# Substitutions in a minibinder against an HPt domain

The target is an HPt domain-containing protein from Sphingobacterium.

Target sequence: MSKFKIINPEVLKSSMMNNMEMVKQLINLYLTQGKVDFETLQSAVEARDLQEVASKSHHIKPTMEYIGATDLRILFQELEQKAKKNEPSDVIEETFSRLKKDFDTAMIELEAYSTSLVDA

Starting binder sequence: SVLRQQLQTLINIIKQFKKRKKDLKKELKKAKKAGEDEGDIKKKIKDAKKQIKKAKKWKKHYTADYLKRNAENGVQYDPFVDEITSD

A model of the two together, with the target as the first chain:
């Protein structure tokens, strides 16, 4: 079943050693503080605070591996590199727009997956 | 606060990865004594070490945010700081 476009539940489970309590704890981490981190990144993009854009992208990027979000990891890497290279605002904002679309989708997918675990 | 809860979550995740690494090292020792294959166990230990490193880096980032927030709010003493900065 190809239900998930951004996250990979099999990678998420194996990342937490197939421990479903740890899986639930990890999902909550993204749905709470992960969203706050992303909002901080968005504010940095809007302010053209390129040091913060690079720093926040750098720190969020590896956390996408736990949920199998390879496309997100790639986009965070692109945004980090473009910020480090002092790319123009339109380039930064375009990359961020693609990132936001996929990140918002991932959060919806994590909520759906978490809900399916409660009922199972 | 949300940040406090998520630091506790990361502490627990790190603890569980450390326990898994410890258990895998015991399995490796048994496999060596029995002359059994060690390759899969060694790979799992390497993966556990990598996961601990990543989780600790994540925790360190949130710890910095937590300390910054305490400083901005004028918090002089927070016993939770000892917990999140130890080990």

Every structure here, and every verdict on whether binding rises, falls or holds, is computed rather than measured.

## Along the binder's first and second helices

Binder Gln6, in the first helix, lies against target Leu29 and Gln33 and hydrogen-bonds to Thr32. In predicted binding, is Q6K an improvement or a regression over the starting design?

A large regression, so the starting design stays. The variant cannot be placed reliably on the target. A long, charged lysine may be hard to accommodate beside the target's nonpolar Leu29.

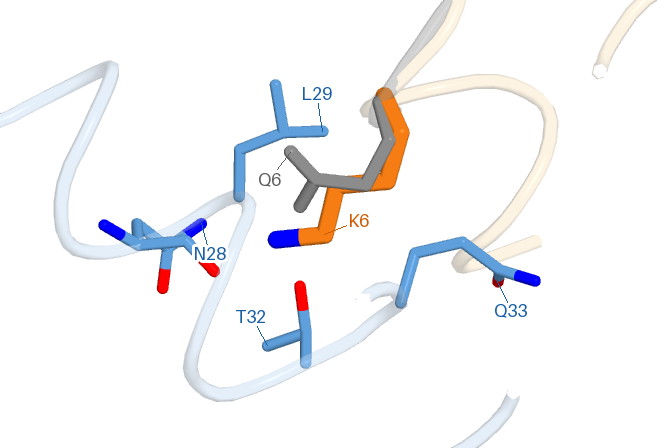
Q6K overlaid on the earlier design's pose near target Leu29, Thr32 and Gln33, with the old side chain gray, the new one orange and target residues blue. In every panel, a dashed line is a polar contact in that particular model; only those that persist from model to model count as bonds in the text.

Farther along that helix, binder Arg20 rests against target Met17. What does R20E do to binding?

It weakens predicted binding and is dropped. No dependable bound structure emerges. Glutamate both shortens the side chain and reverses its charge, and either could matter.

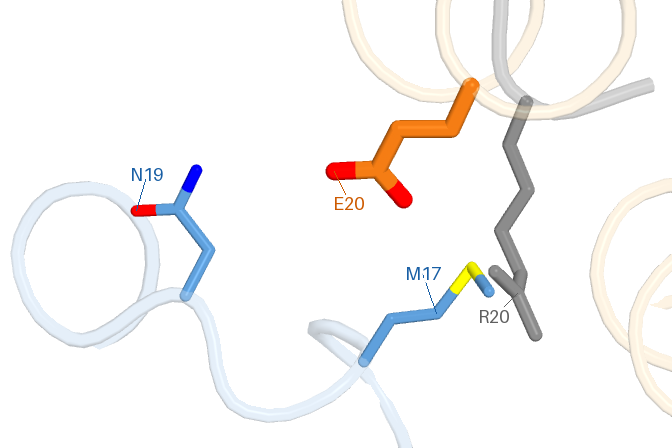
R20E beside target Met17 and Asn19.

Binder Leu3 touches target Gln33, while binder Asp65, in the second helix, forms a salt bridge with target Lys56 close to the like-charged Asp37. Does a variant with L3I and D65E gain or lose affinity?

It is predicted to lose a great deal and is set aside. Its position on the target is uncertain. Both substitutions keep their chemical class, which suggests that branching or reach matters, but their effects cannot be separated.

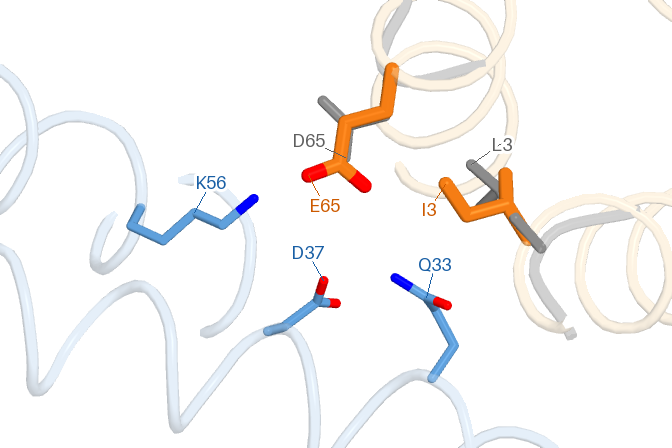
L3I and D65E overlaid on the earlier design's pose, with target Gln33, Asp37 and Lys56.

Binder Phe17, in the first helix, sits against target Met16 and Met17. What does F17L do to affinity?

It sharply lowers the computed affinity, so phenylalanine stays. The new contacts cannot be read with confidence. Methionines often pack well around aromatic rings, and leucine probably cannot supply the same broad, flat surface.

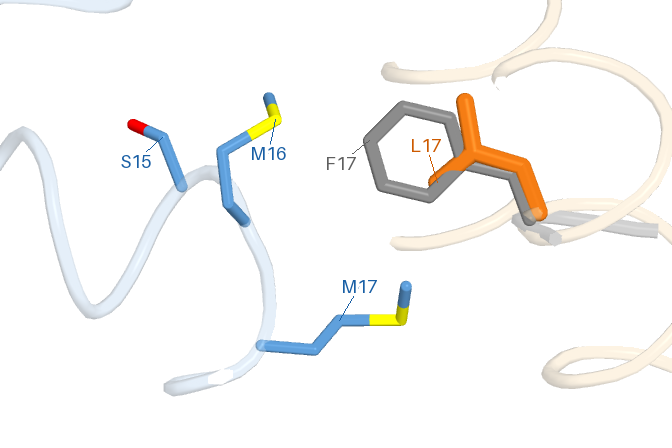
F17L overlaid on the earlier design's pose, with target Ser15, Met16 and Met17.

Binder Val2 touches target Thr32, while binder Asp47, in the second helix, has no steady partner on the target. Is V2N with D47Q an improvement or a regression in binding?

A predicted improvement, and both substitutions enter the best design so far. Asn2 only grazes target Thr32, and Gln47 just brushes target Ser14. These faint contacts do not explain the gain, and neither substitution can be credited alone.

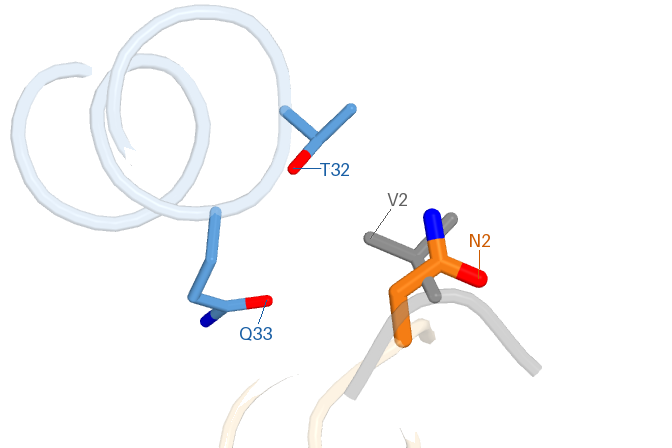
V2N beside target Thr32 and Gln33.

## Aromatic and charged side chains at the interface

Binder Tyr62, in the second helix, lies against target Gln33 and Asp37 and hydrogen-bonds to the aspartate. What does Y62I do to binding?

It weakens modelled binding and is not kept. Ile62 retains only the contact with target Gln33. Elsewhere, binder Leu3 parts from Gln33, and binder Asn12 loses its hydrogen bond to target Gln25. Isoleucine likely falls short because it has neither the reach nor the hydroxyl to engage Asp37.

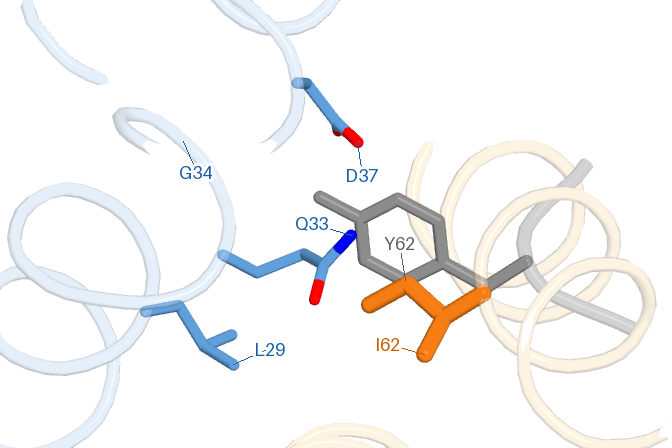
Y62I among target Leu29, Gln33 and Asp37.

Binder Arg20 leans on target Met17, and R20K preserves its positive charge. Does this variant gain or lose affinity compared with the best design so far?

It loses predicted affinity, so arginine stays. Lys20 still touches target Met17, leaving the loss unexplained by contacts. Positive charge alone is apparently not enough.

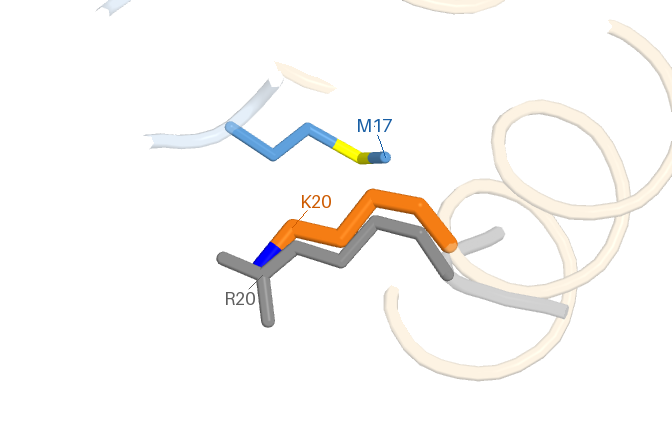
R20K beside target Met17.

Y62R puts a positive side chain where binder Tyr62 meets target Gln33 and Asp37. What does it do to affinity?

It greatly lowers the expected affinity and is discarded. No trustworthy bound arrangement is found. Although arginine could in principle pair with an aspartate, the site seems to prefer a rigid ring to a flexible, charged chain.

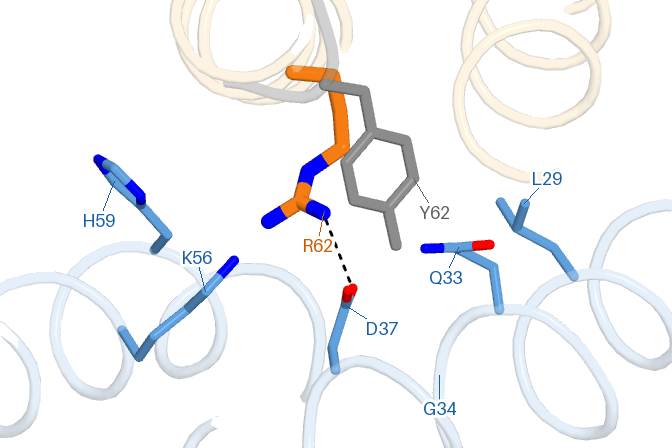
Y62R with target Gln33, Asp37, Lys56 and His59.

Binder Lys54, in the second helix, forms a salt bridge with target Glu65 and lies against Tyr66. For binding, is K54Q an improvement or a regression?

Neither; it is predicted to perform about on par, and lysine is retained. Gln54 hydrogen-bonds to target Glu65, binder Lys50 takes over the salt bridge, and binder Ile13 loses touch with target Met22. The neighbouring lysine may make up for the missing charge.

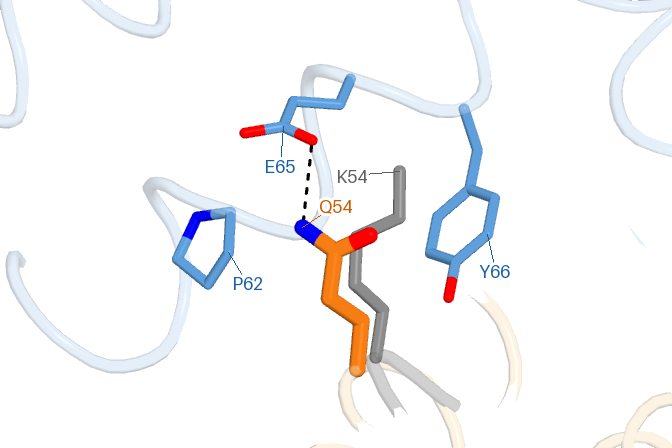
K54Q with target Pro62, Glu65 and Tyr66.

In the best design so far, binder Phe17 nestles among target Met16, Met17, Met22 and Tyr66. What does F17I do to binding?

It severely weakens predicted binding and is rejected. The variant has no reliable placement. Isoleucine, like leucine, is nonpolar, so the ring's size and shape probably matter beyond simple hydrophobicity.

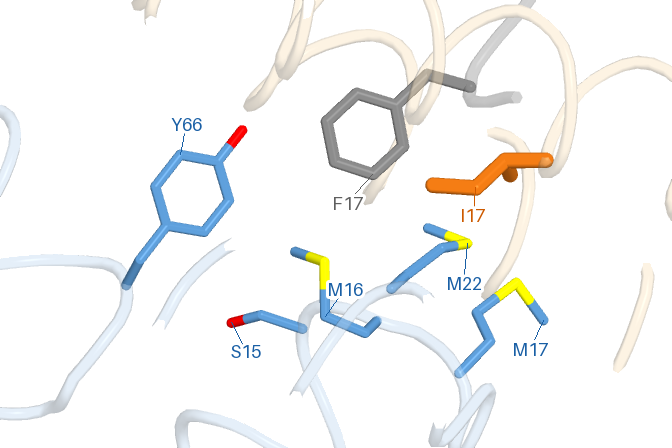
F17I among target Met16, Met17, Met22 and Tyr66.

## Around target Leu29, Gln33 and Asp37

Binder Tyr62 touches target Gln33 and hydrogen-bonds to Asp37. Y62F keeps its ring and removes its hydroxyl. Does the variant gain or lose affinity?

It loses computed affinity, and tyrosine stays. Phe62 lies against target Leu29 and Gln33 but no longer engages Asp37. Since only the hydroxyl differs, its hydrogen bond is the likely source of tyrosine's advantage.

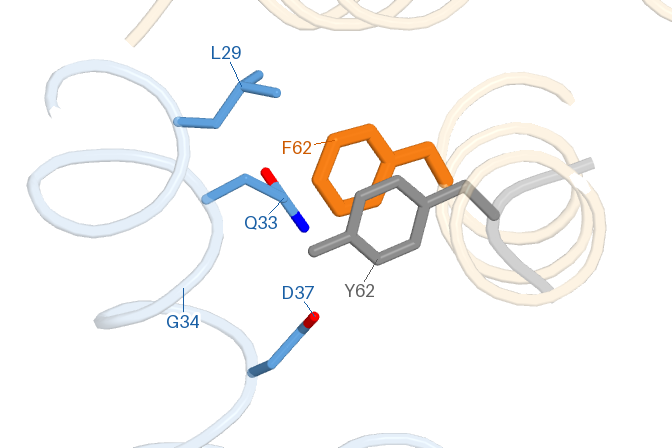
Y62F with target Leu29, Gln33, Gly34 and Asp37.

Binder Gln6 contacts target Leu29 and Gln33 and hydrogen-bonds to Thr32. What does Q6A, which leaves only a methyl side chain, do to affinity?

It greatly raises predicted affinity and joins the best design so far. Ala6 gives up the hydrogen bond but still touches target Leu29 and Gln33. That glutamine also gains a contact with binder Asn2 and a backbone hydrogen bond with binder Leu3. A small residue plausibly lets the helix settle closer, which would also fit the poor result with lysine.

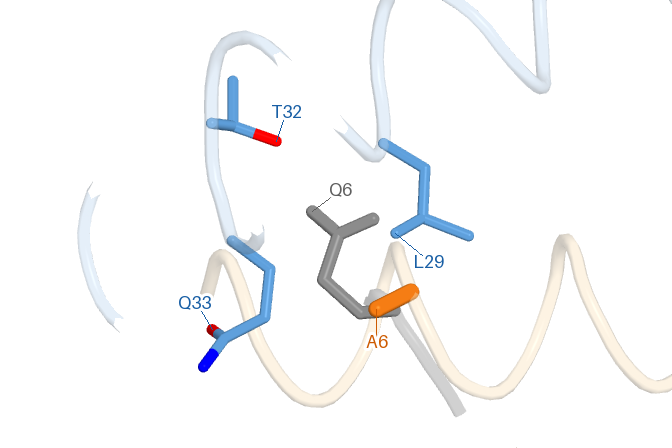
Q6A facing target Leu29, Thr32 and Gln33.

With Ala6 in the binder, its Tyr62 touches target Leu29, Gln33 and Asp37 and still hydrogen-bonds to the aspartate. Is Y62F an improvement or a regression in this setting?

Again a regression in predicted binding, so it is dropped. Phe62 keeps target Leu29 and Gln33 but loses Asp37, and the new links from binder Asn2 and Leu3 to Gln33 disappear. The hydroxyl appears useful in both settings.

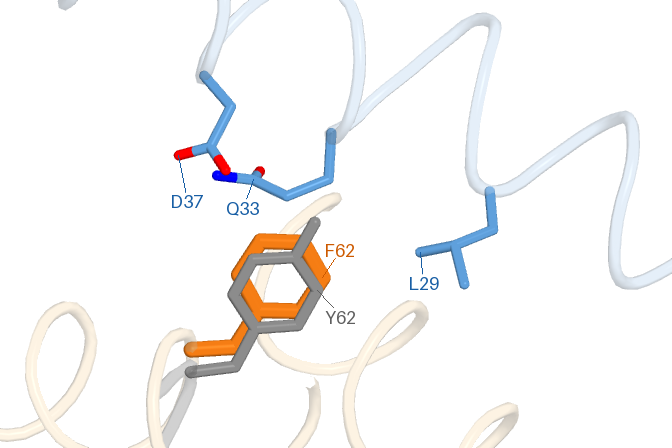
Y62F beside target Leu29, Gln33 and Asp37.

## The target's methionine cluster

Binder Phe17 now touches target Met16, Met17 and Tyr66, and binder Gln51, in the second helix, makes a backbone hydrogen bond with that tyrosine. What do F17V and Q51M together do to binding?

They weaken modelled binding, and neither is kept. Val17 scarcely reaches target Met17 and Met22, while Met51 keeps the backbone bond and spreads over target Ser15, Met16 and Met17. Methionine may partly cover for the missing ring, but this trial does not isolate either effect.

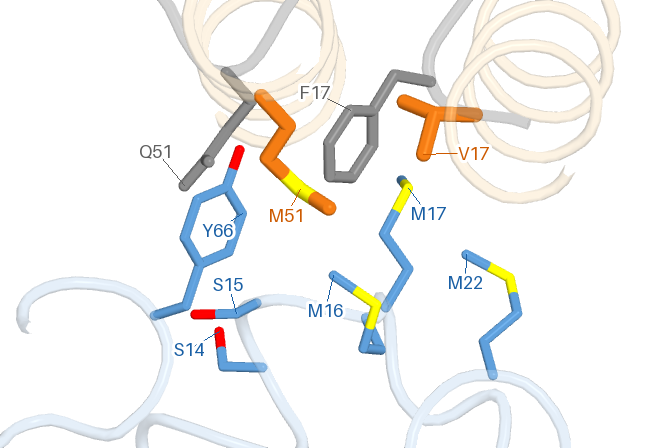
F17V and Q51M with target Ser15, Met16, Met17, Met22 and Tyr66.

Binder Gln16, in the first helix, rests against target Met22. Does the Q16M variant gain or lose affinity?

It gains predicted affinity and becomes the best design so far. The binder's new methionine contacts target Met16, Met17 and Met22. Binder Asn12 also reaches Met22, although binder Ala55 loses its backbone hydrogen bond to target Tyr66. A flexible, nonpolar chain probably suits this greasy patch better than a polar amide does.

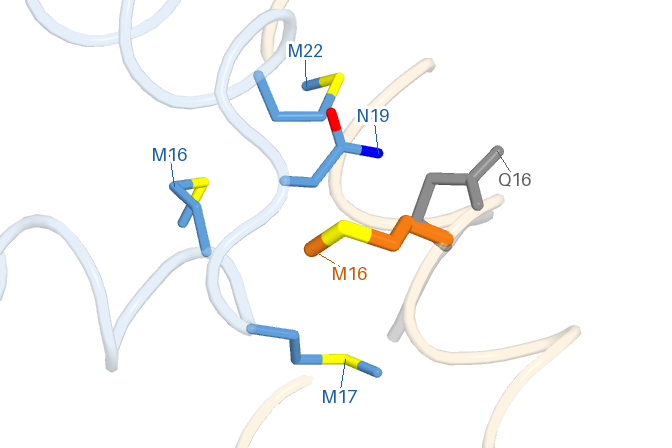
Q16M among target Met16, Met17, Asn19 and Met22.

## The hydrophobic centre and its flanks

Binder Leu10 touches target Leu29, and binder Trp58, in the second helix, fits among target Leu26, Leu29, Tyr30, Thr63 and Tyr66. What do L10I and W58T together do to affinity?

They lower the computed affinity steeply and are discarded. How the variant would sit is unclear. Threonine probably leaves much of tryptophan's space empty, though L10I may contribute too.

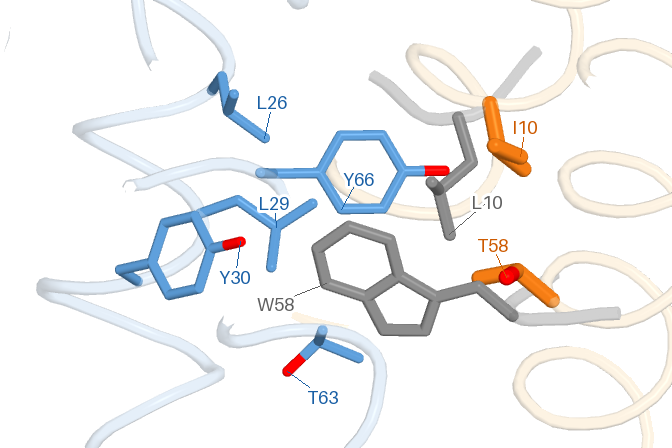
L10I and W58T overlaid on the earlier design's pose, with target Leu26, Leu29, Tyr30, Thr63 and Tyr66.

Binder His61, in the second helix, lies against target His59. Is H61R an improvement or a regression over the best design so far?

Neither; predicted binding is about level, and histidine stays. Arg61 keeps the contact and adds a hydrogen bond to target His59. The cost of ordering a long side chain and displacing water may offset that bond.

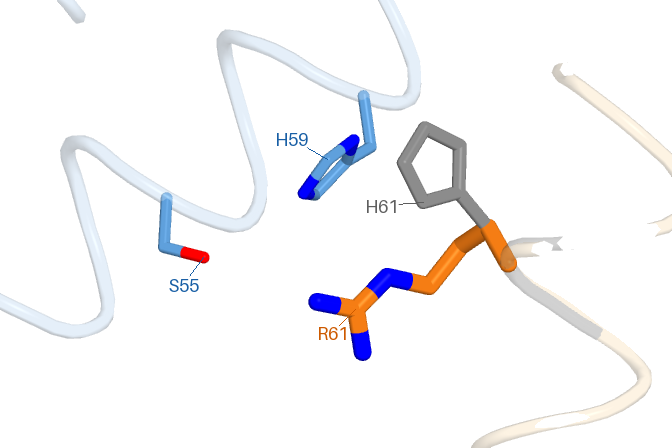
H61R beside target Ser55 and His59.

Binder Asn2 touches target Thr32 and Gln33, while binder Trp58 occupies the site lined by target Leu26, Leu29, Tyr30, Thr63 and Tyr66. What do N2V and W58L do to binding?

They are predicted to weaken it greatly, and neither is carried forward. No bound structure is dependable enough to show new contacts. Leucine may be too small to replace tryptophan, but N2V also undoes part of an earlier favourable pair, so the cause remains open.

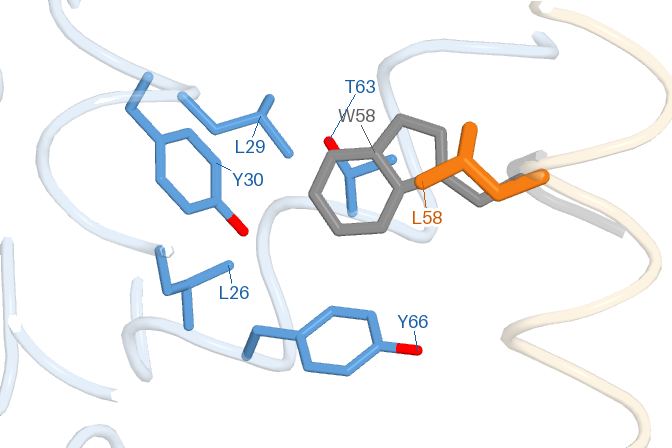
W58L overlaid on the earlier design's pose, with target Leu26, Leu29, Tyr30, Thr63 and Tyr66.

Binder Arg20 still meets target Met17. What does R20M, with its long, uncharged side chain, do to affinity?

It lowers the expected affinity, so arginine is retained. Met20 keeps the contact, and binder Phe17 regains target Met16, but binder Ile13 loses target Met22 and binder Met16 loses target Met17. Taken with glutamate and lysine, this suggests that arginine's reach or guanidinium group contributes something the contacts do not reveal.

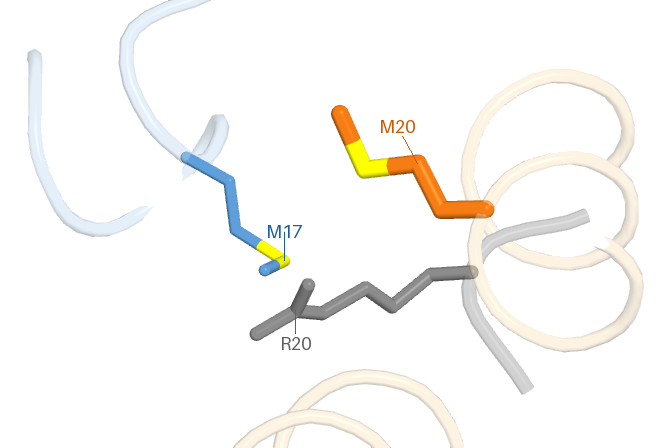
R20M beside target Met17.

## The whole interface

The best design overall carries V2N, Q6A, Q16M and D47Q and is predicted to bind far better than the start.

Its sequence: SNLRQALQTLINIIKMFKKRKKDLKKELKKAKKAGEDEGDIKKKIKQAKKQIKKAKKWKKHYTADYLKRNAENGVQYDPFVDEITSD

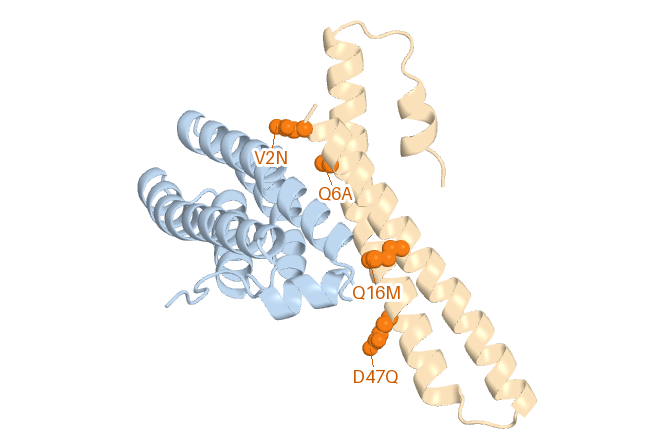
The final complex, with the target pale blue, the binder pale orange and side chains that differ from the start as orange spheres.

On the binder's first helix, the predictions favor a small side chain at position 6, facing target Leu29 and Gln33, even at the price of a hydrogen bond. At the target's methionine cluster, they favor methionine at binder position 16, phenylalanine at 17 and arginine at 20. Binder Asn2 and Gln47 are supported only as a pair.

On the second helix, they favor Tyr62, whose ring and hydroxyl together span target Leu29, Gln33 and Asp37. They also favor keeping binder Trp58 in its broad hydrophobic site, though it is only ever replaced alongside another substitution. Binder positions 54 and 61 are more tolerant, accepting glutamine and arginine respectively with little predicted change.

The predictions argue against lysine at binder position 6, against trading the aromatic side chains at 17, 58 and 62 for smaller aliphatic ones, and against phenylalanine or arginine at 62. They also disfavor glutamate, lysine or methionine at 20, and L3I combined with D65E. On this surface, a chemically similar residue is often a poor stand-in for one that fits.